# A nanobody against Nep1/mra1

An arginine on a helix of Nep1/mra1, from Anaeramoeba flamelloides, offers a binder both a positive charge and a long carbon stem to lie against. Beside it are a hydrophobic patch and two loops, which the starting nanobody meets mainly through CDR3. All structures and binding effects here are computed, not measured.

Target: MTTSMKRKRTRNKKNEKGVIVVLENASLETIKIDNRNELLNFDSHKKILAKKGEDISKARPDIVHLSLLALLDSPLNKSGKLRIYIHTQKNILIEVNPTIRLPRTFKRFAGLMVSLLNKRSIYVSESEEVLLRIINNPVTQYFPPKSKVYHCSYKSEKLVDLTDFIPIVQKNPTVYVIGAMPHGSLNIDWADETISVSEYSLSTQATCARLCFAYEKFFGIV

Starting nanobody: QVQLQESGGGLVQAGGSLRLSCAASGRTFSLDGMGWFRQAPGKEREFVATINLGSGSTYYTDSVKGRFTISRDNAKNTVYLQMNSLKPDDTAVYYCAALEEWLDYSSIPNLYDYWGQGTQVTVSS

Modelled complex:
Amino acid sequence: MTTSMKRKRTRNKKNEKGVIVVLENASLETIKIDNRNELLNFDSHKKILAKKGEDISKARPDIVHLSLLALLDSPLNKSGKLRIYIHTQKNILIEVNPTIRLPRTFKRFAGLMVSLLNKRSIYVSESEEVLLRIINNPVTQYFPPKSKVYHCSYKSEKLVDLTDFIPIVQKNPTVYVIGAMPHGSLNIDWADETISVSEYSLSTQATCARLCFAYEKFFGIV
Amino acid sequence: QVQLQESGGGLVQAGGSLRLSCAASGRTFSLDGMGWFRQAPGKEREFVATINLGSGSTYYTDSVKGRFTISRDNAKNTVYLQMNSLKPDDTAVYYCAALEEWLDYSSIPNLYDYWGQGTQVTVSS
């Protein structure tokens, strides 16, 4: 179930369709240290798990935090044109309410994520309005009919200039899948195409910001 | 750094009232909110009430609405929890907590930066 917003401020624009971003392969899981749950992350837990022979160099929830800040703080999101999903390495799917104000520091973000993973939903205080919710897989069931899905990967030979690309593809509902991991690549077999948005390898956060800015130009949002 | 000192706990009969105080000291200018949590034996620490120190907005857990009132005295850097119509289920250690960044979900304990030592409240039948 999608929580509706009480009031949106929208600009009167041609082509009112929005865009969906899916952060894939996100590192969001808990670990129990002594008698408390913590968000598993490389900086805090590498020594403990190295003694057990576990390499957690890919436990980078900070990438998710920074990417969400880029997406949620964007004018694209503030104008109501962006929907965000997070799919974790442990197959947890998270729906993000565009009105959430995310903690600015990682320690607080980590605490929020531990609460979400335990309680399965985060609500506005004294309200039934949901800000974050664990929802059922697969994410594709939530896409509008006839959606076109683009996997953003630096390794793709199809390099696009987003300013030329968006006017062509936005004739359909569009979904962008961006890996929320420090390195490696994903095979997204449910994507219609794999594209690259820069000649340079970008962080997930930078890719998100670049995508948002290009859509802002397309929609005339400042 | 901020230090929090609770006072006002004790033993009270069911139906009675009690007022808790929490005085903040140190770098209190950095605080956006203060609140109360409680922990009964064998249970997780749970949210009770919180107040935005700037706006005065308050939030309460459902089980205390209409019975508990959180208030502030910014000149004294103190918040209060007026607890009326007390029930045996309200028995717990009550902790004052403070946060530097107010968010719409300020009922999550992991968001609070500073904690007091707690004060025992016992409600007898």

Numbering is sequential along each chain, with no antibody scheme. Each variant makes swaps in the template, the best binder so far.

## The helix face

Would L111E make the binder hold the target more firmly? No, less firmly, the model predicts. The binder's Leu111 rests against target Arg108, whereas glutamate only grazes it and nearby Pro103 and Leu112. No salt bridge forms, suggesting that nonpolar contact matters more here than opposite charge.

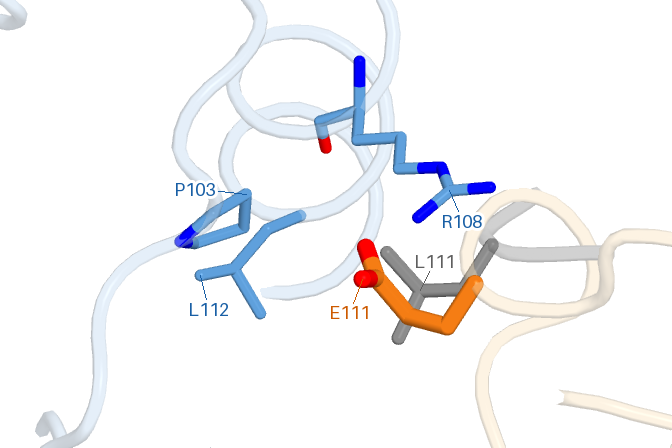
L111E beside target Pro103, Arg108 and Leu112, with the old side chain gray, the new one orange and target residues blue. Each close-up shows one of several predicted models, with close polar atoms joined by dashes; the text follows the consensus of the predictions, so the two can differ.

Is I108V predicted to give a stronger binder, a weaker one or no change? A weaker one. The binder's Ile108 touches target Ser115 and Ile122. Valine keeps only Ile122, probably because it is a carbon short of spanning both.

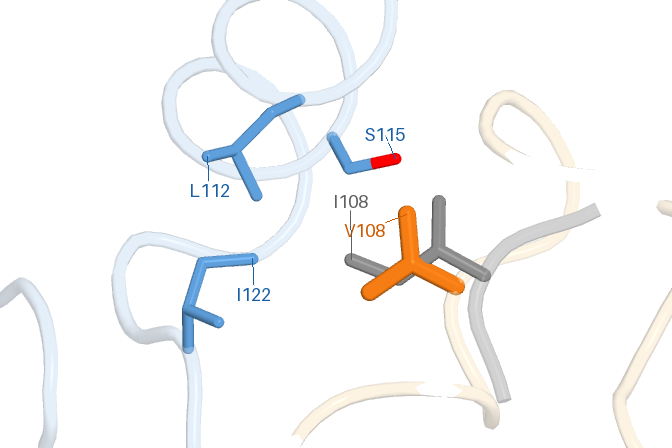
I108V with target Leu112, Ser115 and Ile122.

What does N110L/L111Y do to predicted affinity? It reduces it sharply. In the template, Asn110 and Leu111 lie against target Gly111 and Arg108. The variant has no reliable modelled placement, so contacts cannot show which swap is responsible.

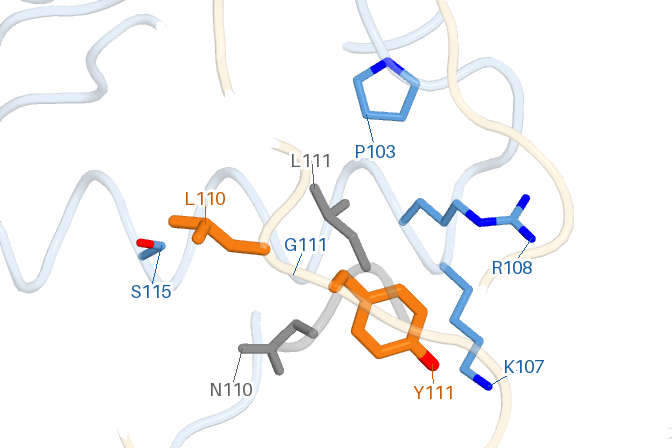
N110L/L111Y laid onto the template's pose, with target Pro103, Lys107, Arg108, Gly111 and Ser115.

## The loops and the hydrophobic patch

Does Y59N/E101Y/S106T/N110L tend to improve or spoil modelled binding? It spoils it badly. The template's Tyr59 and Ser106 meet the target loop carrying Ser125, and its Glu101 pairs with target Arg101. Losing that charge pair could hurt, and N110L recurs, but the variant cannot be placed with enough certainty to tell.

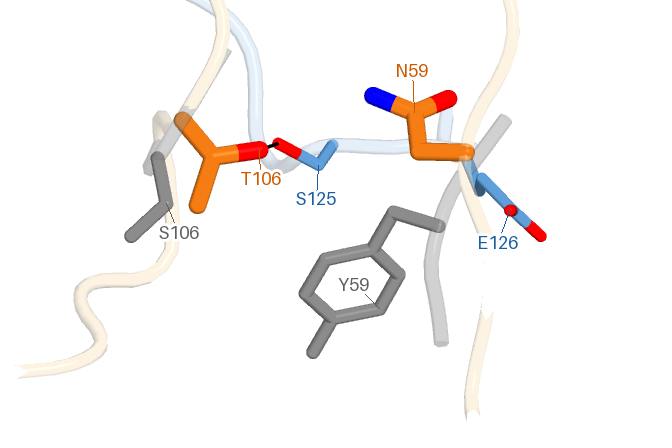
Y59N and S106T with target Ser125 and Glu126.

Does Y105L strengthen predicted binding? No, binding gets weaker. The binder's Tyr105 nestles among target Ile100, Leu112, Ile122 and Leu131 and hydrogen-bonds to the backbone of Arg101. Leucine gives all this up, making a backbone hydrogen bond to target Ser125 instead. The patch seems to need the ring's reach and polar tip as well as its hydrophobicity.

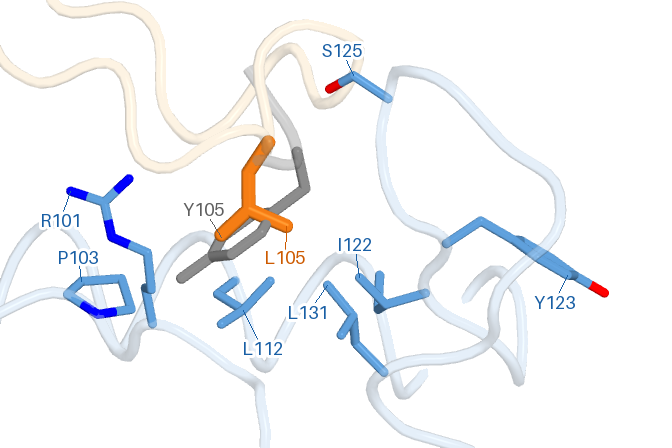
Y105L with target Arg101, Pro103, Leu112, Ile122, Tyr123, Ser125 and Leu131.

After S106P/L111F, is the binder expected to attach better? Yes, and this variant becomes the template. Phe111 keeps leucine's contact with target Arg108, adds a backbone hydrogen bond to it and reaches Pro103. Pro106 loses serine's backbone hydrogen bond to target Ser125 but may stiffen CDR3. Broader packing and a steadier loop are both plausible, and neither swap is tested alone.

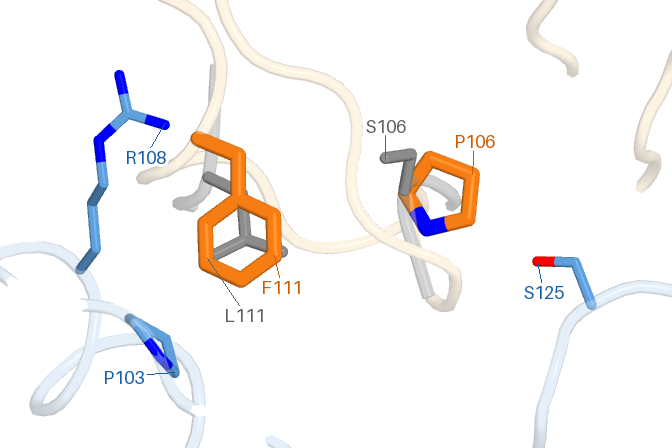
S106P/L111F with target Pro103, Arg108 and Ser125.

Would Y59A give a firmer predicted hold? Yes, and it is carried forward. Tyr59, in CDR2, leans on target Ser125 and Glu126, while alanine touches only Glu126. The binder's Lys65 regains a salt bridge to Glu126 that the starting design had, so removing the ring may let this acidic loop settle more comfortably.

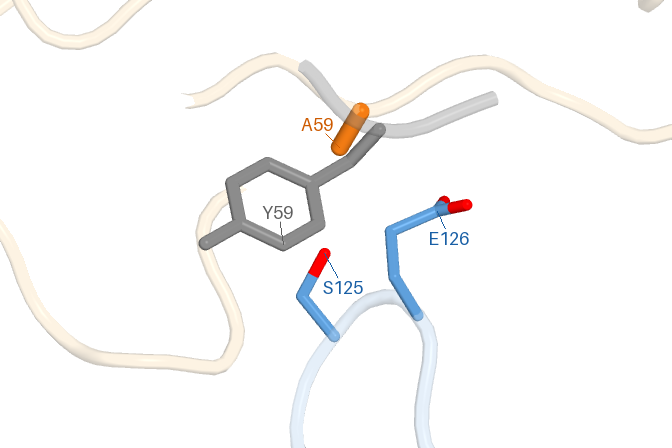
Y59A with target Ser125 and Glu126.

## CDR3 along the helix

Where does L103F/S107G/P109L/N110S fall: stronger, weaker or unchanged? Stronger, by prediction, and it becomes the template. Phe103 covers target Arg101 and Pro103, where leucine in the preceding template meets only Arg101. Ser110 hydrogen-bonds to the backbone of target Arg108, replacing asparagine's bond to that of Lys107. Binder positions 107 and 109 make no lasting contact before or after, though they may alter loop shape. The gain belongs to the set.

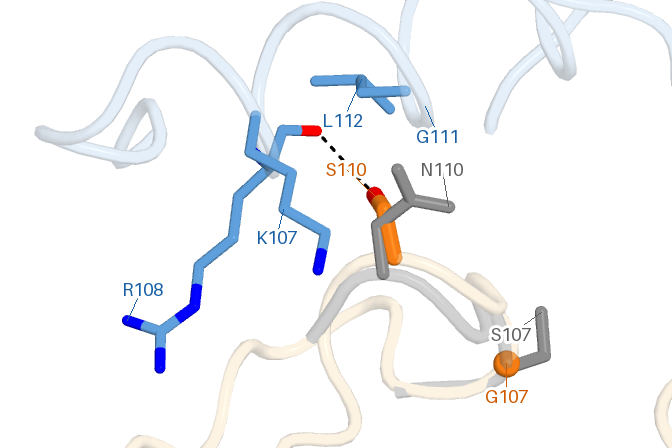
N110S and S107G with target Lys107, Arg108, Gly111 and Leu112.

How does F103L/L109P/S110D/F111L affect computed affinity? It lowers it. Asp110 sits against target Gly111 without serine's hydrogen bond, and Leu111 loses phenylalanine's reach to target Pro103. Leu103 keeps the same partners and Pro109 stays clear of the target, so the changes at 110 and 111 are the likelier causes.

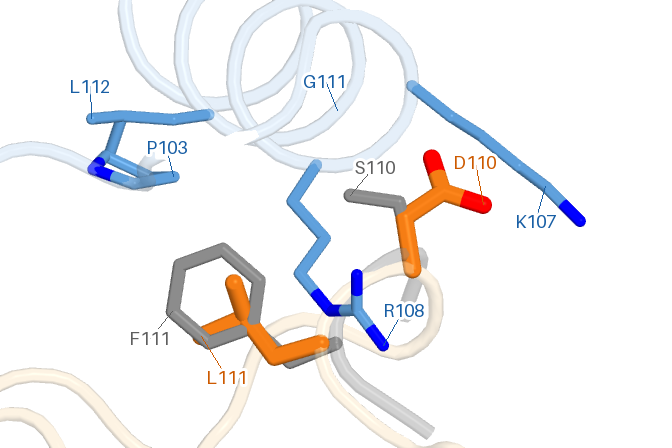
S110D and F111L with target Pro103, Lys107, Arg108, Gly111 and Leu112.

Is A59Y/F103L/S110D/F111L predicted to help or harm binding? It harms it greatly. The same losses appear at binder positions 110 and 111, and Tyr59 again presses on target Ser125. The larger drop fits the earlier preference for alanine, although this variant also differs from the previous one at 109.

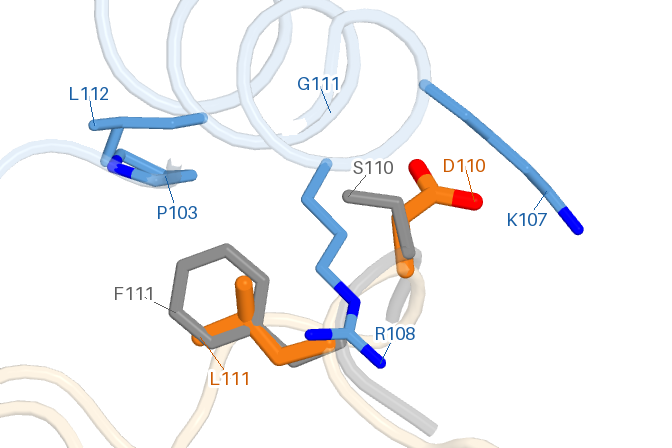
S110D and F111L with target Pro103, Lys107, Arg108, Gly111 and Leu112.

Does I108L/D113F tighten modelled binding? No, it loosens it. The binder's Ile108 now touches target Gly111 and Leu112, and leucine keeps only Leu112. Phe113 lies against target Arg108 but cannot replace aspartate's salt bridge. Framework Glu44 also loses its contacts with target Arg36 and Asn37, so several losses may contribute.

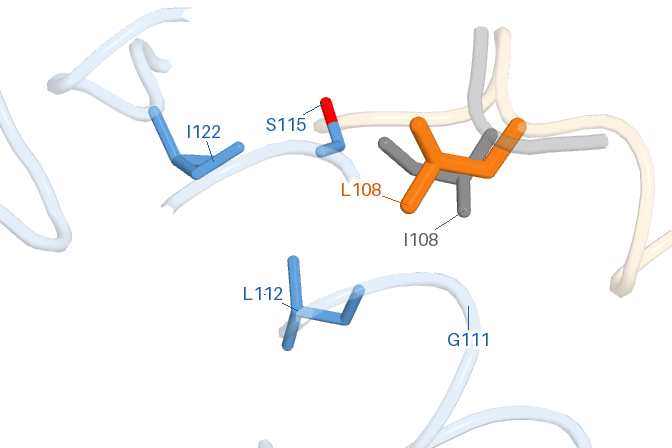
I108L with target Gly111, Leu112, Ser115 and Ile122.

With F103I/S110H, should the binder attach better? No, the prediction is that it attaches less well. Ile103 keeps target Arg101 but misses Pro103. His110 rests on target Lys107 and Gly111 without serine's hydrogen bond, and the binder's Glu101 loses a salt bridge to target Arg108. The new packing apparently fails to make up the difference.

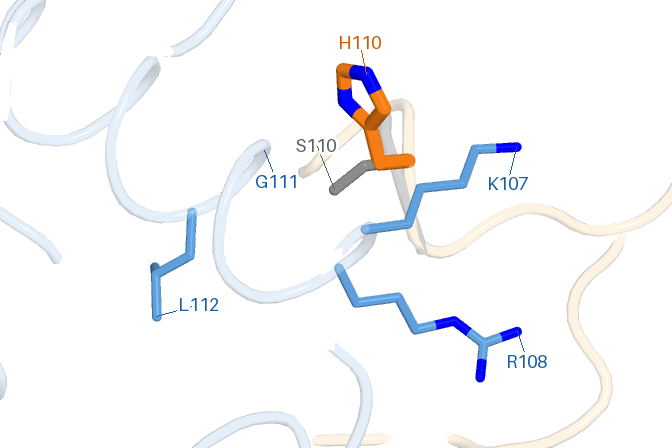
S110H with target Lys107, Arg108, Gly111 and Leu112.

Would S110T firm up the predicted hold? No, it holds about as firmly as before, and the template keeps serine. Threonine preserves the hydrogen bond to the backbone of target Arg108, adds one to that of Lys107, and touches Lys107 and Gly111. Either small hydroxyl side chain seems to fit, and the contacts do not explain why the additions bring no gain.

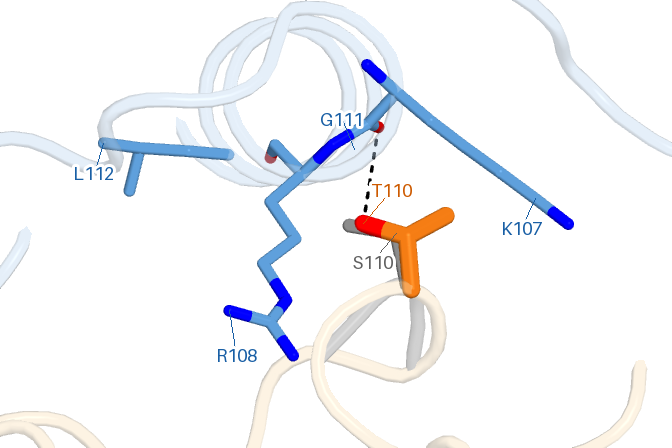
S110T with target Lys107, Arg108, Gly111 and Leu112.

## The backbone pairing and its neighbors

Is D104T/S110Y/F111E/D113Q a stronger, weaker or similar binder in the model? A far weaker one. The template's Asp104 pairs backbone to backbone with target Ser125, while Ser110, Phe111 and Asp113 all engage target Arg108. Changing those partners together may dismantle that anchor, but no trustworthy arrangement emerges to confirm it.

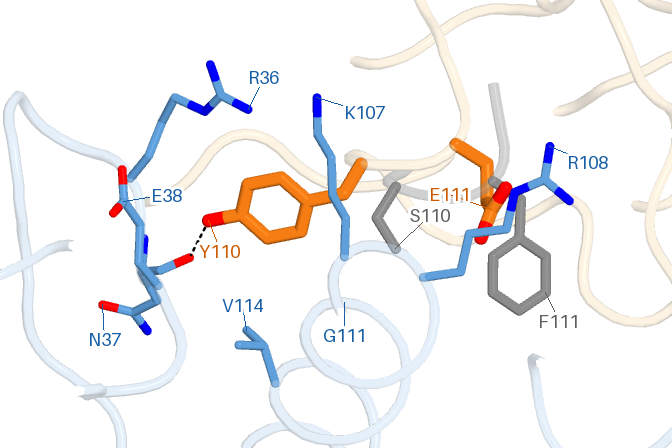
S110Y and F111E with target Arg36, Asn37, Glu38, Lys107, Arg108, Gly111 and Val114.

What becomes of predicted affinity with F103D/D104Y/S110A/D113Y? It falls steeply. The swaps remove the ring over target Arg101 and Pro103, the hydroxyl beside the helix and an acid paired with target Arg108. Any of these could matter, as could the bulk of Tyr104, and the modelled complex is too uncertain to separate them.

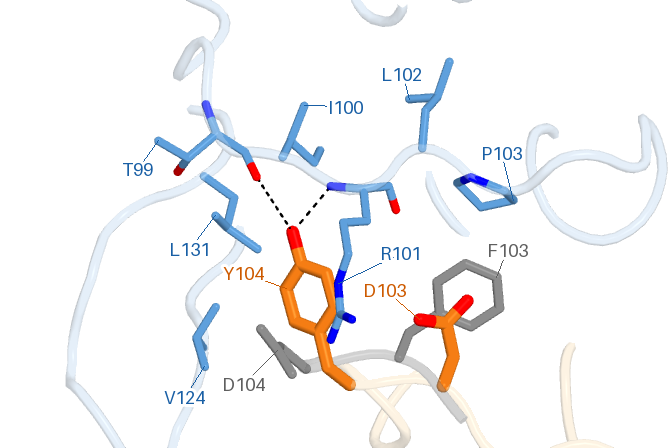
D104Y and F103D with target Thr99, Ile100, Arg101, Leu102, Pro103, Val124 and Leu131.

Does D104R tend to improve or spoil predicted binding? It seems to do neither, so aspartate stays. Arginine keeps the backbone hydrogen bonds to target Ser125, touches Val124, hydrogen-bonds to Thr99 and forms a salt bridge with Glu129. That a charge reversal changes so little suggests this position works mainly through its main chain.

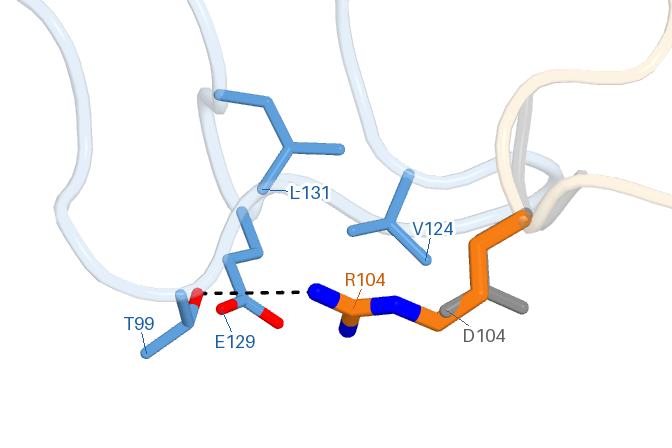
D104R with target Thr99, Val124, Glu129 and Leu131.

## The whole interface

The best design carries Y59A/L103F/S106P/S107G/P109L/N110S/L111F. It is predicted to bind far better than the starting nanobody, with a confidently modelled interface.

Final nanobody: QVQLQESGGGLVQAGGSLRLSCAASGRTFSLDGMGWFRQAPGKEREFVATINLGSGSTAYTDSVKGRFTISRDNAKNTVYLQMNSLKPDDTAVYYCAALEEWFDYPGILSFYDYWGQGTQVTVSS

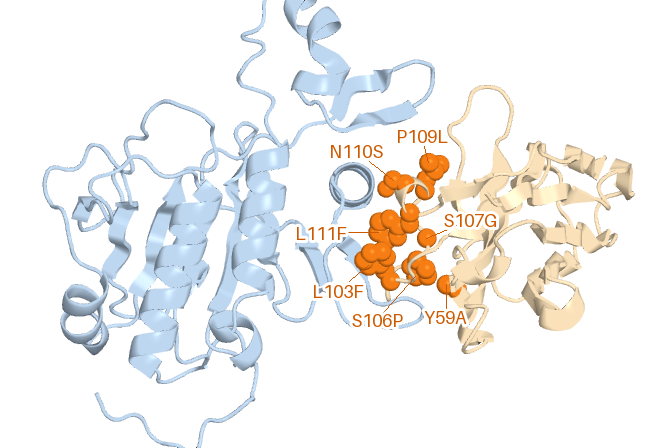
The final complex, with the target pale blue, the binder pale orange and side chains that differ from the start as orange spheres.

The predictions favor tyrosine at binder position 105 to fill the hydrophobic patch, and isoleucine at 108 against the helix. They favor phenylalanines at 103 and 111, flanking target Pro103 and lying against target Arg101 and Arg108, though both rings arrived alongside other swaps. The binder's Glu101 and Asp113 supply charge partners for those arginines.

Serine or threonine suits binder position 110, beside the helix backbone. At the target's Ser125 and Glu126, the favored arrangement is a small residue at binder position 59, lysine at 65 and intact backbone pairing at 104, where aspartate and arginine both serve.

The predictions argue against leucine at binder position 105, valine at 108, glutamate at 111 and tyrosine at 59. Bulky residues at 110 and the loss of the acids at 101 or 113 also call for caution, although these appear only in variants with several swaps.